Scientist: The binder covers a helical turn and neighbouring strand edges on a reptile (Sauria) CS domain-containing protein. It is an antibody Fv, numbered sequentially along each chain.

Target: SSQVVITVYAKTPLPELSSVKANRTTVDVHIVFEGDKVFQAELELWGVINVQKSAVSLLPSKVEITLQKAPPLTWARLEHPQTEKDSSSDHSVY

Starting design: VH: EVQLVESGGGLVQPGGSLRLSCSASGFTFSDYGMHWVRQVPGKGLVWISFTTASSSYIAYADSVRGRFIISRDNAKNTLYLEMNNLRGEDTAVYYCARNRYSEDDWGQGTLVTVSS VL: DIQLTQSPDSLAVSLGERATINCKSSQSFDELIFGGQNLNWYQQRPGQPPRLLIHWANKRASGVPDRFSGSGFGTDFTLTITSLQAEDVAIYYCQQGYKGTWTFGQGTKLEIK

Colleague: Every structure and effect here is a model's prediction, plausible but never measured. Initially, light CDR-L1 runs along target Val20 and Ala22, while heavy CDR-H2 meets target Glu16, Leu17 and Glu34.

Scientist: Light Lys99, in CDR-L3, grazes target Glu16 and Leu17. How does Lys99→Val change binding?

Colleague: It erodes predicted binding, and no reliable pose emerges. Perhaps losing a positive charge near the glutamate matters.

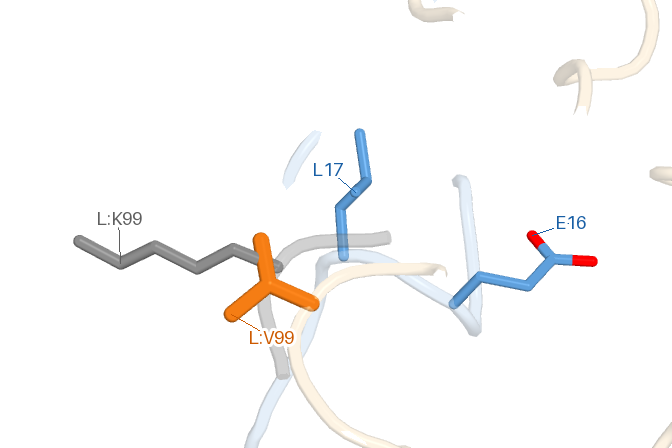
Light Lys99→Val beside target Glu16 and Leu17, with the old side chain gray, the new orange and target residues blue. Dashes in these pictures mark polar contacts in a single prediction; only those that persist from model to model count as bonds in the text.

Scientist: Light Phe34, in CDR-L1, covers target Pro15, Ser18, Ser19, Val20, Val56 and Leu58, and shares a backbone hydrogen bond with Val20. How would you categorise Phe34→Leu?

Colleague: Affinity-neutral in the model, so the baseline stays. Leucine retains only the packing on Val20 and Val56. New contacts elsewhere, including a salt bridge from heavy Asp31 to target Lys11, may compensate.

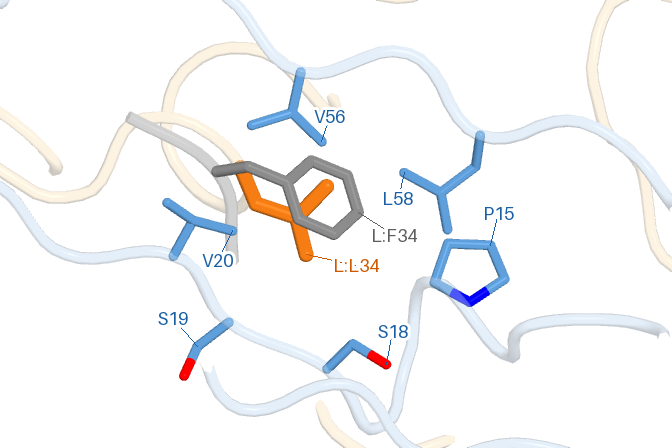
Light Phe34→Leu with target Pro15, Val20, Val56 and Leu58.

Scientist: Light Glu31 makes a backbone hydrogen bond with target Ala22. Is Glu31→Asn likely to strengthen binding?

Colleague: Yes, likely, and it enters the baseline. The backbone bond persists; heavy Thr52 gains target Leu17, while heavy Ser54 loses its backbone bond to target Glu34. These contacts don't clearly explain the gain.

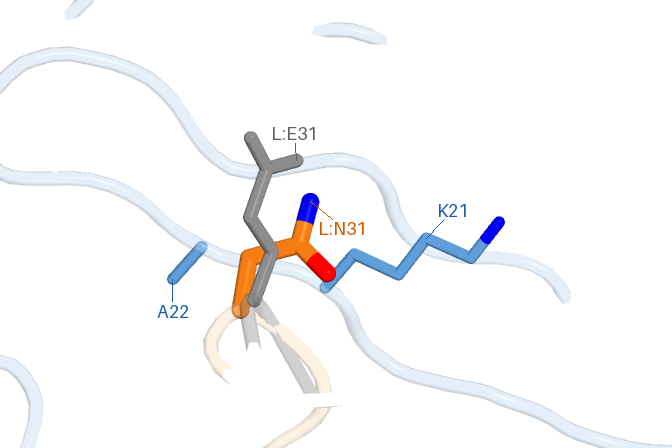
Light Glu31→Asn near target Lys21 and Ala22.

Scientist: With Asn31 present, light Phe34 still holds target Val20 and covers Pro15, Ser19, Val56 and Leu58. Weaker or stronger with Phe34→Leu?

Colleague: Weaker, by prediction, with no dependable placement. Leucine's smaller coverage may be tolerable only in some surroundings.

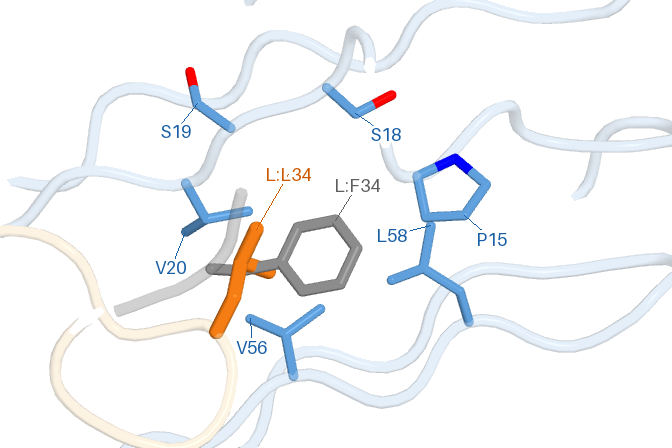
Light Phe34→Leu with target Pro15, Ser19, Val20, Val56 and Leu58.

Scientist: Light Tyr98, in CDR-L3, only brushes target Ser19 and Lys21. What does Tyr98→Ser do?

Colleague: It sharply erodes computed binding, leaving the pose uncertain. Such faint contacts hardly explain that; the ring may support the neighbouring binder loops.

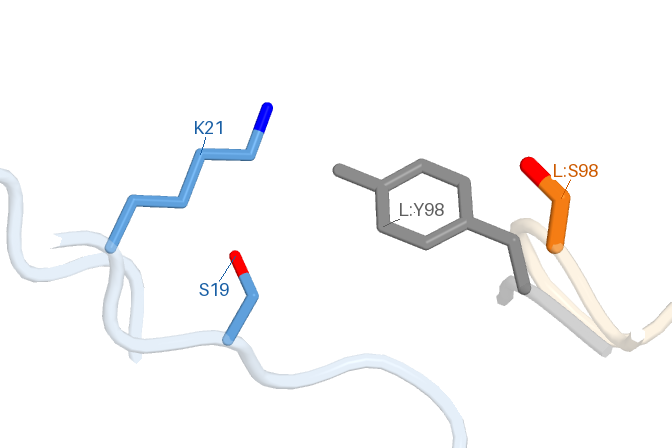
Light Tyr98→Ser near target Ser19 and Lys21, with the variant laid onto the earlier pose.

Scientist: Heavy Phe50, in CDR-H2, rests against target Glu16. Which category fits Phe50→Gly?

Colleague: Predicted affinity-reducing, and the model cannot settle on a complex. Removing the whole side chain probably leaves a hollow and loosens the loop's base.

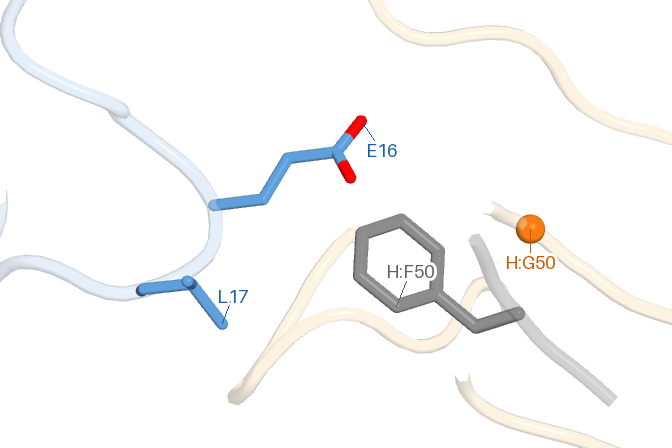
Heavy Phe50→Gly beside target Glu16 and Leu17.

Scientist: Light Ile33 packs against target Val20 and Val56, and bonds to Val20 backbone to backbone. Is Ile33→Asn likely to strengthen binding?

Colleague: No, it probably weakens it greatly, and no convincing pose remains. A polar amide presumably suits those greasy valines poorly.

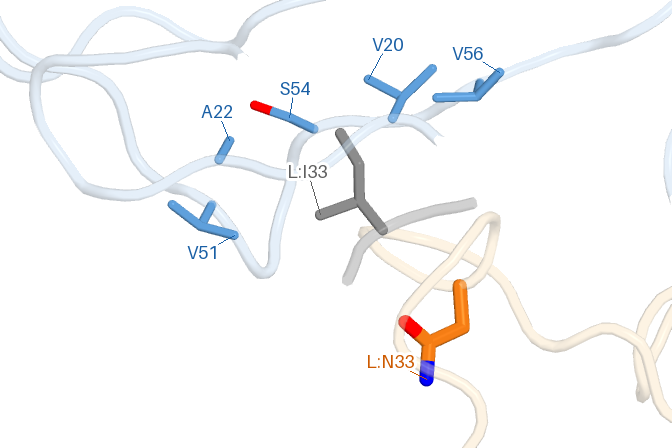
Light Ile33→Asn among target Val20, Ala22, Val51, Ser54 and Val56.

Scientist: Light Leu32 lies against target Lys21. Weaker or stronger with Leu32→Phe?

Colleague: Stronger in the model, so it joins the baseline. Phenylalanine spans target Ser19 and Lys21, and light Ile33 reaches target Ser54, though heavy Thr52 leaves Leu17. A flat ring probably covers the strand and lysine's hydrocarbon stem more fully.

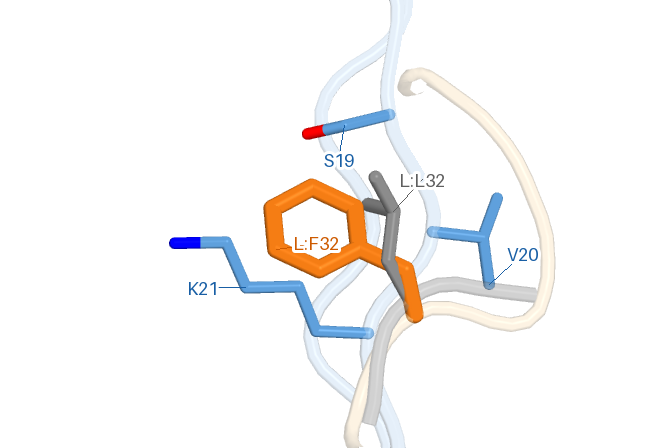
Light Leu32→Phe over target Ser19, Val20 and Lys21.

Scientist: Heavy Gly33, in CDR-H1, hydrogen-bonds through its backbone to target Glu16. How does Gly33→Ser affect binding?

Colleague: It leaves predicted binding about as is, and isn't kept. Serine also bonds to Glu16, apparently trading one hydrogen bond for another.

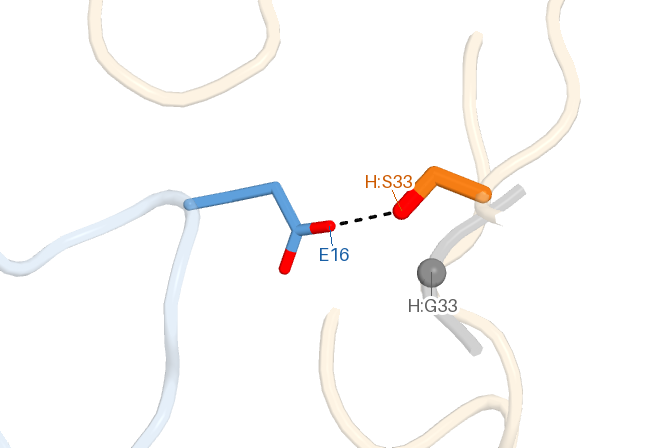
Heavy Gly33→Ser beside target Glu16.

Scientist: Light Ile33 now touches target Val20, Ser54 and Val56. How do you classify Ile33→Phe?

Colleague: Strongly affinity-reducing, the model suggests, with no trustworthy pose. Being hydrophobic seems insufficient here; the ring may be too bulky for the space.

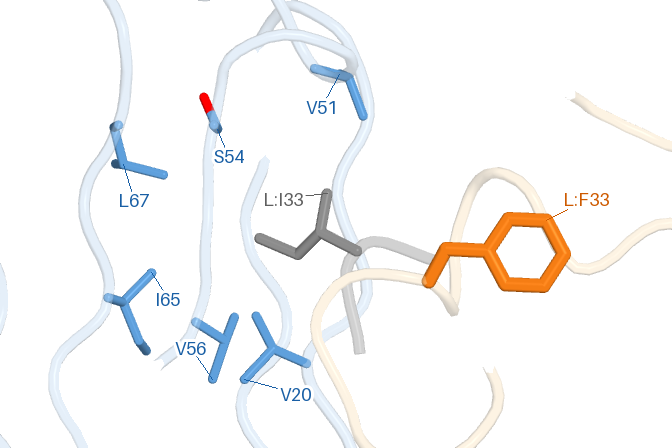
Light Ile33→Phe among target Val20, Val51, Ser54, Val56, Ile65 and Leu67.

Scientist: Light Phe32 covers target Ser19 and Lys21. Is Phe32→Tyr likely to strengthen binding?

Colleague: No, probably neutral, so phenylalanine stays. Tyrosine covers the same residues, and its hydroxyl finds no evident partner in this pose.

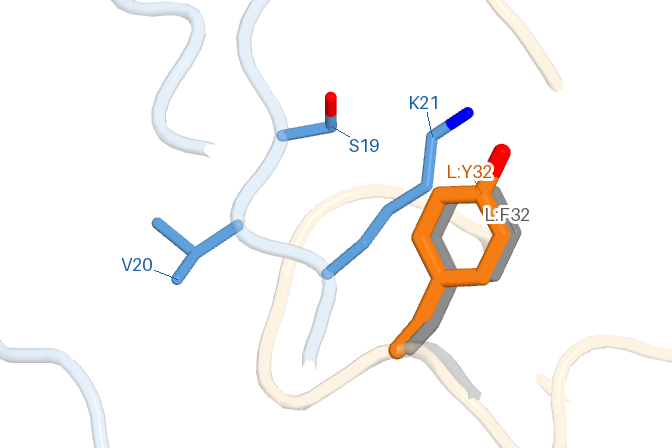
Light Phe32→Tyr over target Ser19, Val20 and Lys21.

Scientist: Heavy Tyr57, in CDR-H2, leans on target Leu17. Weaker or stronger with Tyr57→Arg?

Colleague: Neither, as modelled, and the baseline holds. Arginine scarcely reaches Leu17, and light Phe34 loses target Ser19, but heavy Tyr101 gains target Pro15, possibly offsetting both.

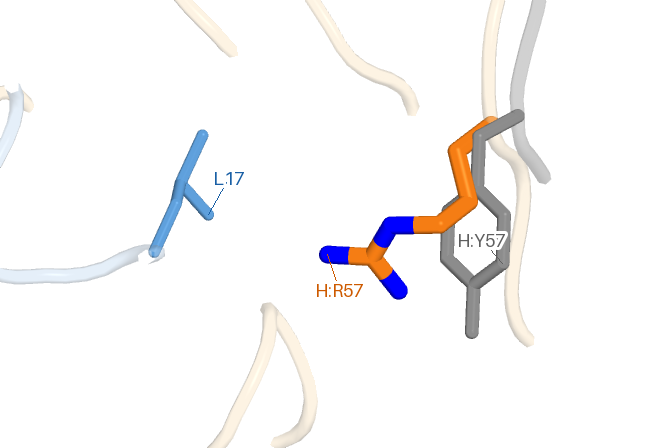
Heavy Tyr57→Arg near target Leu17, with the old binder laid onto the new pose.

Scientist: Light Phe34 spans target Pro15, Ser18, Ser19, Val20, Val56 and Leu58. What does Phe34→Ile do to binding?

Colleague: It leaves computed binding roughly unchanged and isn't adopted. Isoleucine gives up Pro15 and Ser18 but keeps the rest, including the backbone bond to Val20. That hydrophobic core may be enough here.

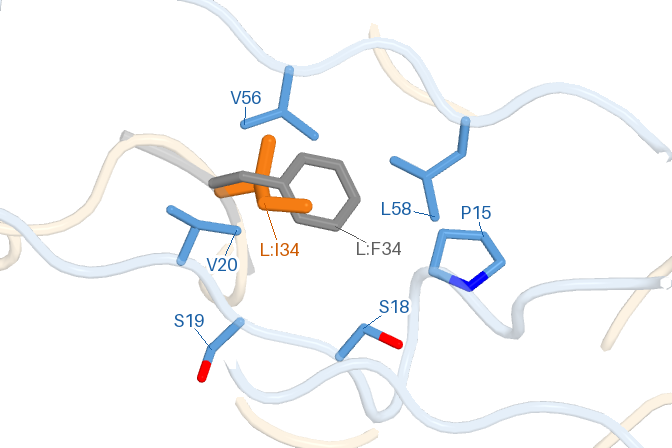
Light Phe34→Ile with target Pro15, Ser18, Ser19, Val20, Val56 and Leu58.

Scientist: Heavy Ser56, in CDR-H2, just skims target Leu14. How would you categorise Ser56→Lys?

Colleague: Predicted affinity-enhancing, and it becomes the baseline. The pose shifts: lysine lies against target Asp36, and heavy Thr52 hydrogen-bonds to that aspartate. Heavy Phe50 moves from target Glu16 to Leu17, while heavy Tyr57 loses Leu17 and heavy Ser54 its bond to target Glu34. Positive charge plausibly suits this acidic patch, though the lysine shows no salt bridge.

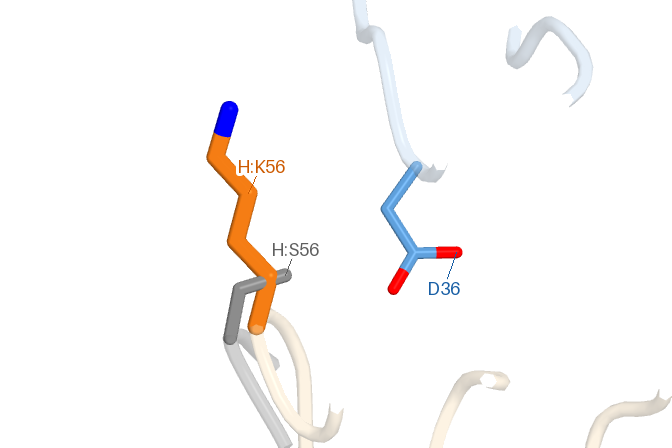
Heavy Ser56→Lys beside target Asp36, with the old binder laid onto the new pose.

Scientist: Light Ile33 now nestles among target Val20, Ala22, Ser54, Ala55 and Val56. Is Ile33→Thr likely to strengthen binding?

Colleague: No, it probably weakens it severely, and the model finds no firm placement. Threonine is branched like isoleucine but smaller and polar. Together with asparagine and phenylalanine, this suggests the site selects for both shape and hydrophobicity.

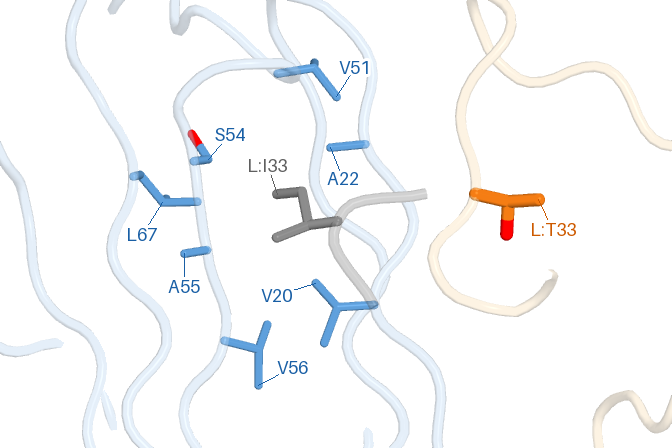
Light Ile33→Thr near target Val20, Ala22, Ser54, Ala55 and Val56, with the variant laid onto the earlier pose.

Scientist: With heavy Lys56 present, light Phe32 still covers target Ser19 and Lys21. Weaker or stronger with Phe32→Tyr?

Colleague: Much weaker, by prediction. Tyrosine keeps both contacts, but the pose moves. Heavy Ser54 and Tyr101 lose backbone bonds to target Asp36 and Glu16 respectively, and heavy Tyr57 swaps target Val38 for Leu17. Since this edit is neutral on the earlier baseline, the cost may lie in disturbing the newer heavy-chain arrangement; local contacts don't explain it.

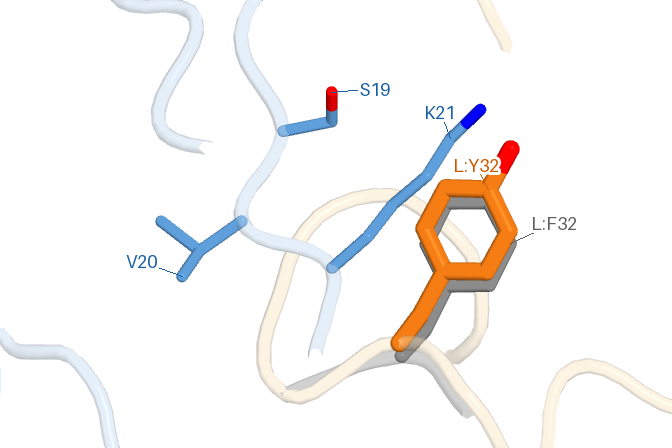
Light Phe32→Tyr beside target Ser19, Val20 and Lys21.

Scientist: Which design comes out best overall?

Colleague: The one carrying light Glu31→Asn, light Leu32→Phe and heavy Ser56→Lys. Its predicted binding is far better than the starting design's, with moderate confidence in the interface.

Final design: VH: EVQLVESGGGLVQPGGSLRLSCSASGFTFSDYGMHWVRQVPGKGLVWISFTTASSKYIAYADSVRGRFIISRDNAKNTLYLEMNNLRGEDTAVYYCARNRYSEDDWGQGTLVTVSS VL: DIQLTQSPDSLAVSLGERATINCKSSQSFDNFIFGGQNLNWYQQRPGQPPRLLIHWANKRASGVPDRFSGSGFGTDFTLTITSLQAEDVAIYYCQQGYKGTWTFGQGTKLEIK

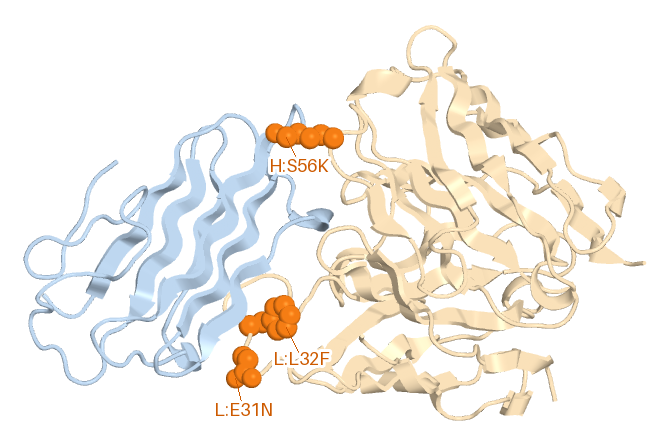
The final complex, with the target pale blue, the binder pale orange and side chains that differ from the start as orange spheres.

Scientist: So what does this target want from a binder?

Colleague: The predictions favor a CDR-L1 that pairs its backbone with target Val20 and Ala22 and covers the adjoining hydrophobic surface. They favor asparagine over glutamate at light 31, phenylalanine at 32 over target Ser19 and Lys21, and isoleucine at 33 against Val20 and Val56. Light 34 suits a large hydrophobic residue reaching Val56 and Leu58: phenylalanine or isoleucine, with leucine unreliable.

They also favor keeping the rings of light Tyr98 and heavy Phe50, and offering polar or positive partners to the target's acids. In the final model, heavy Thr52, Ser54 and Lys56 gather around target Asp36, while heavy Arg100 and light Lys99 form salt bridges with target Glu34 and Asp28 respectively.

They argue against polar or aromatic replacements at light 33, stripping down light 98 or heavy 50, valine at light 99, and tyrosine at light 32 alongside heavy Lys56. An edit that looks harmless on one baseline can be costly on another.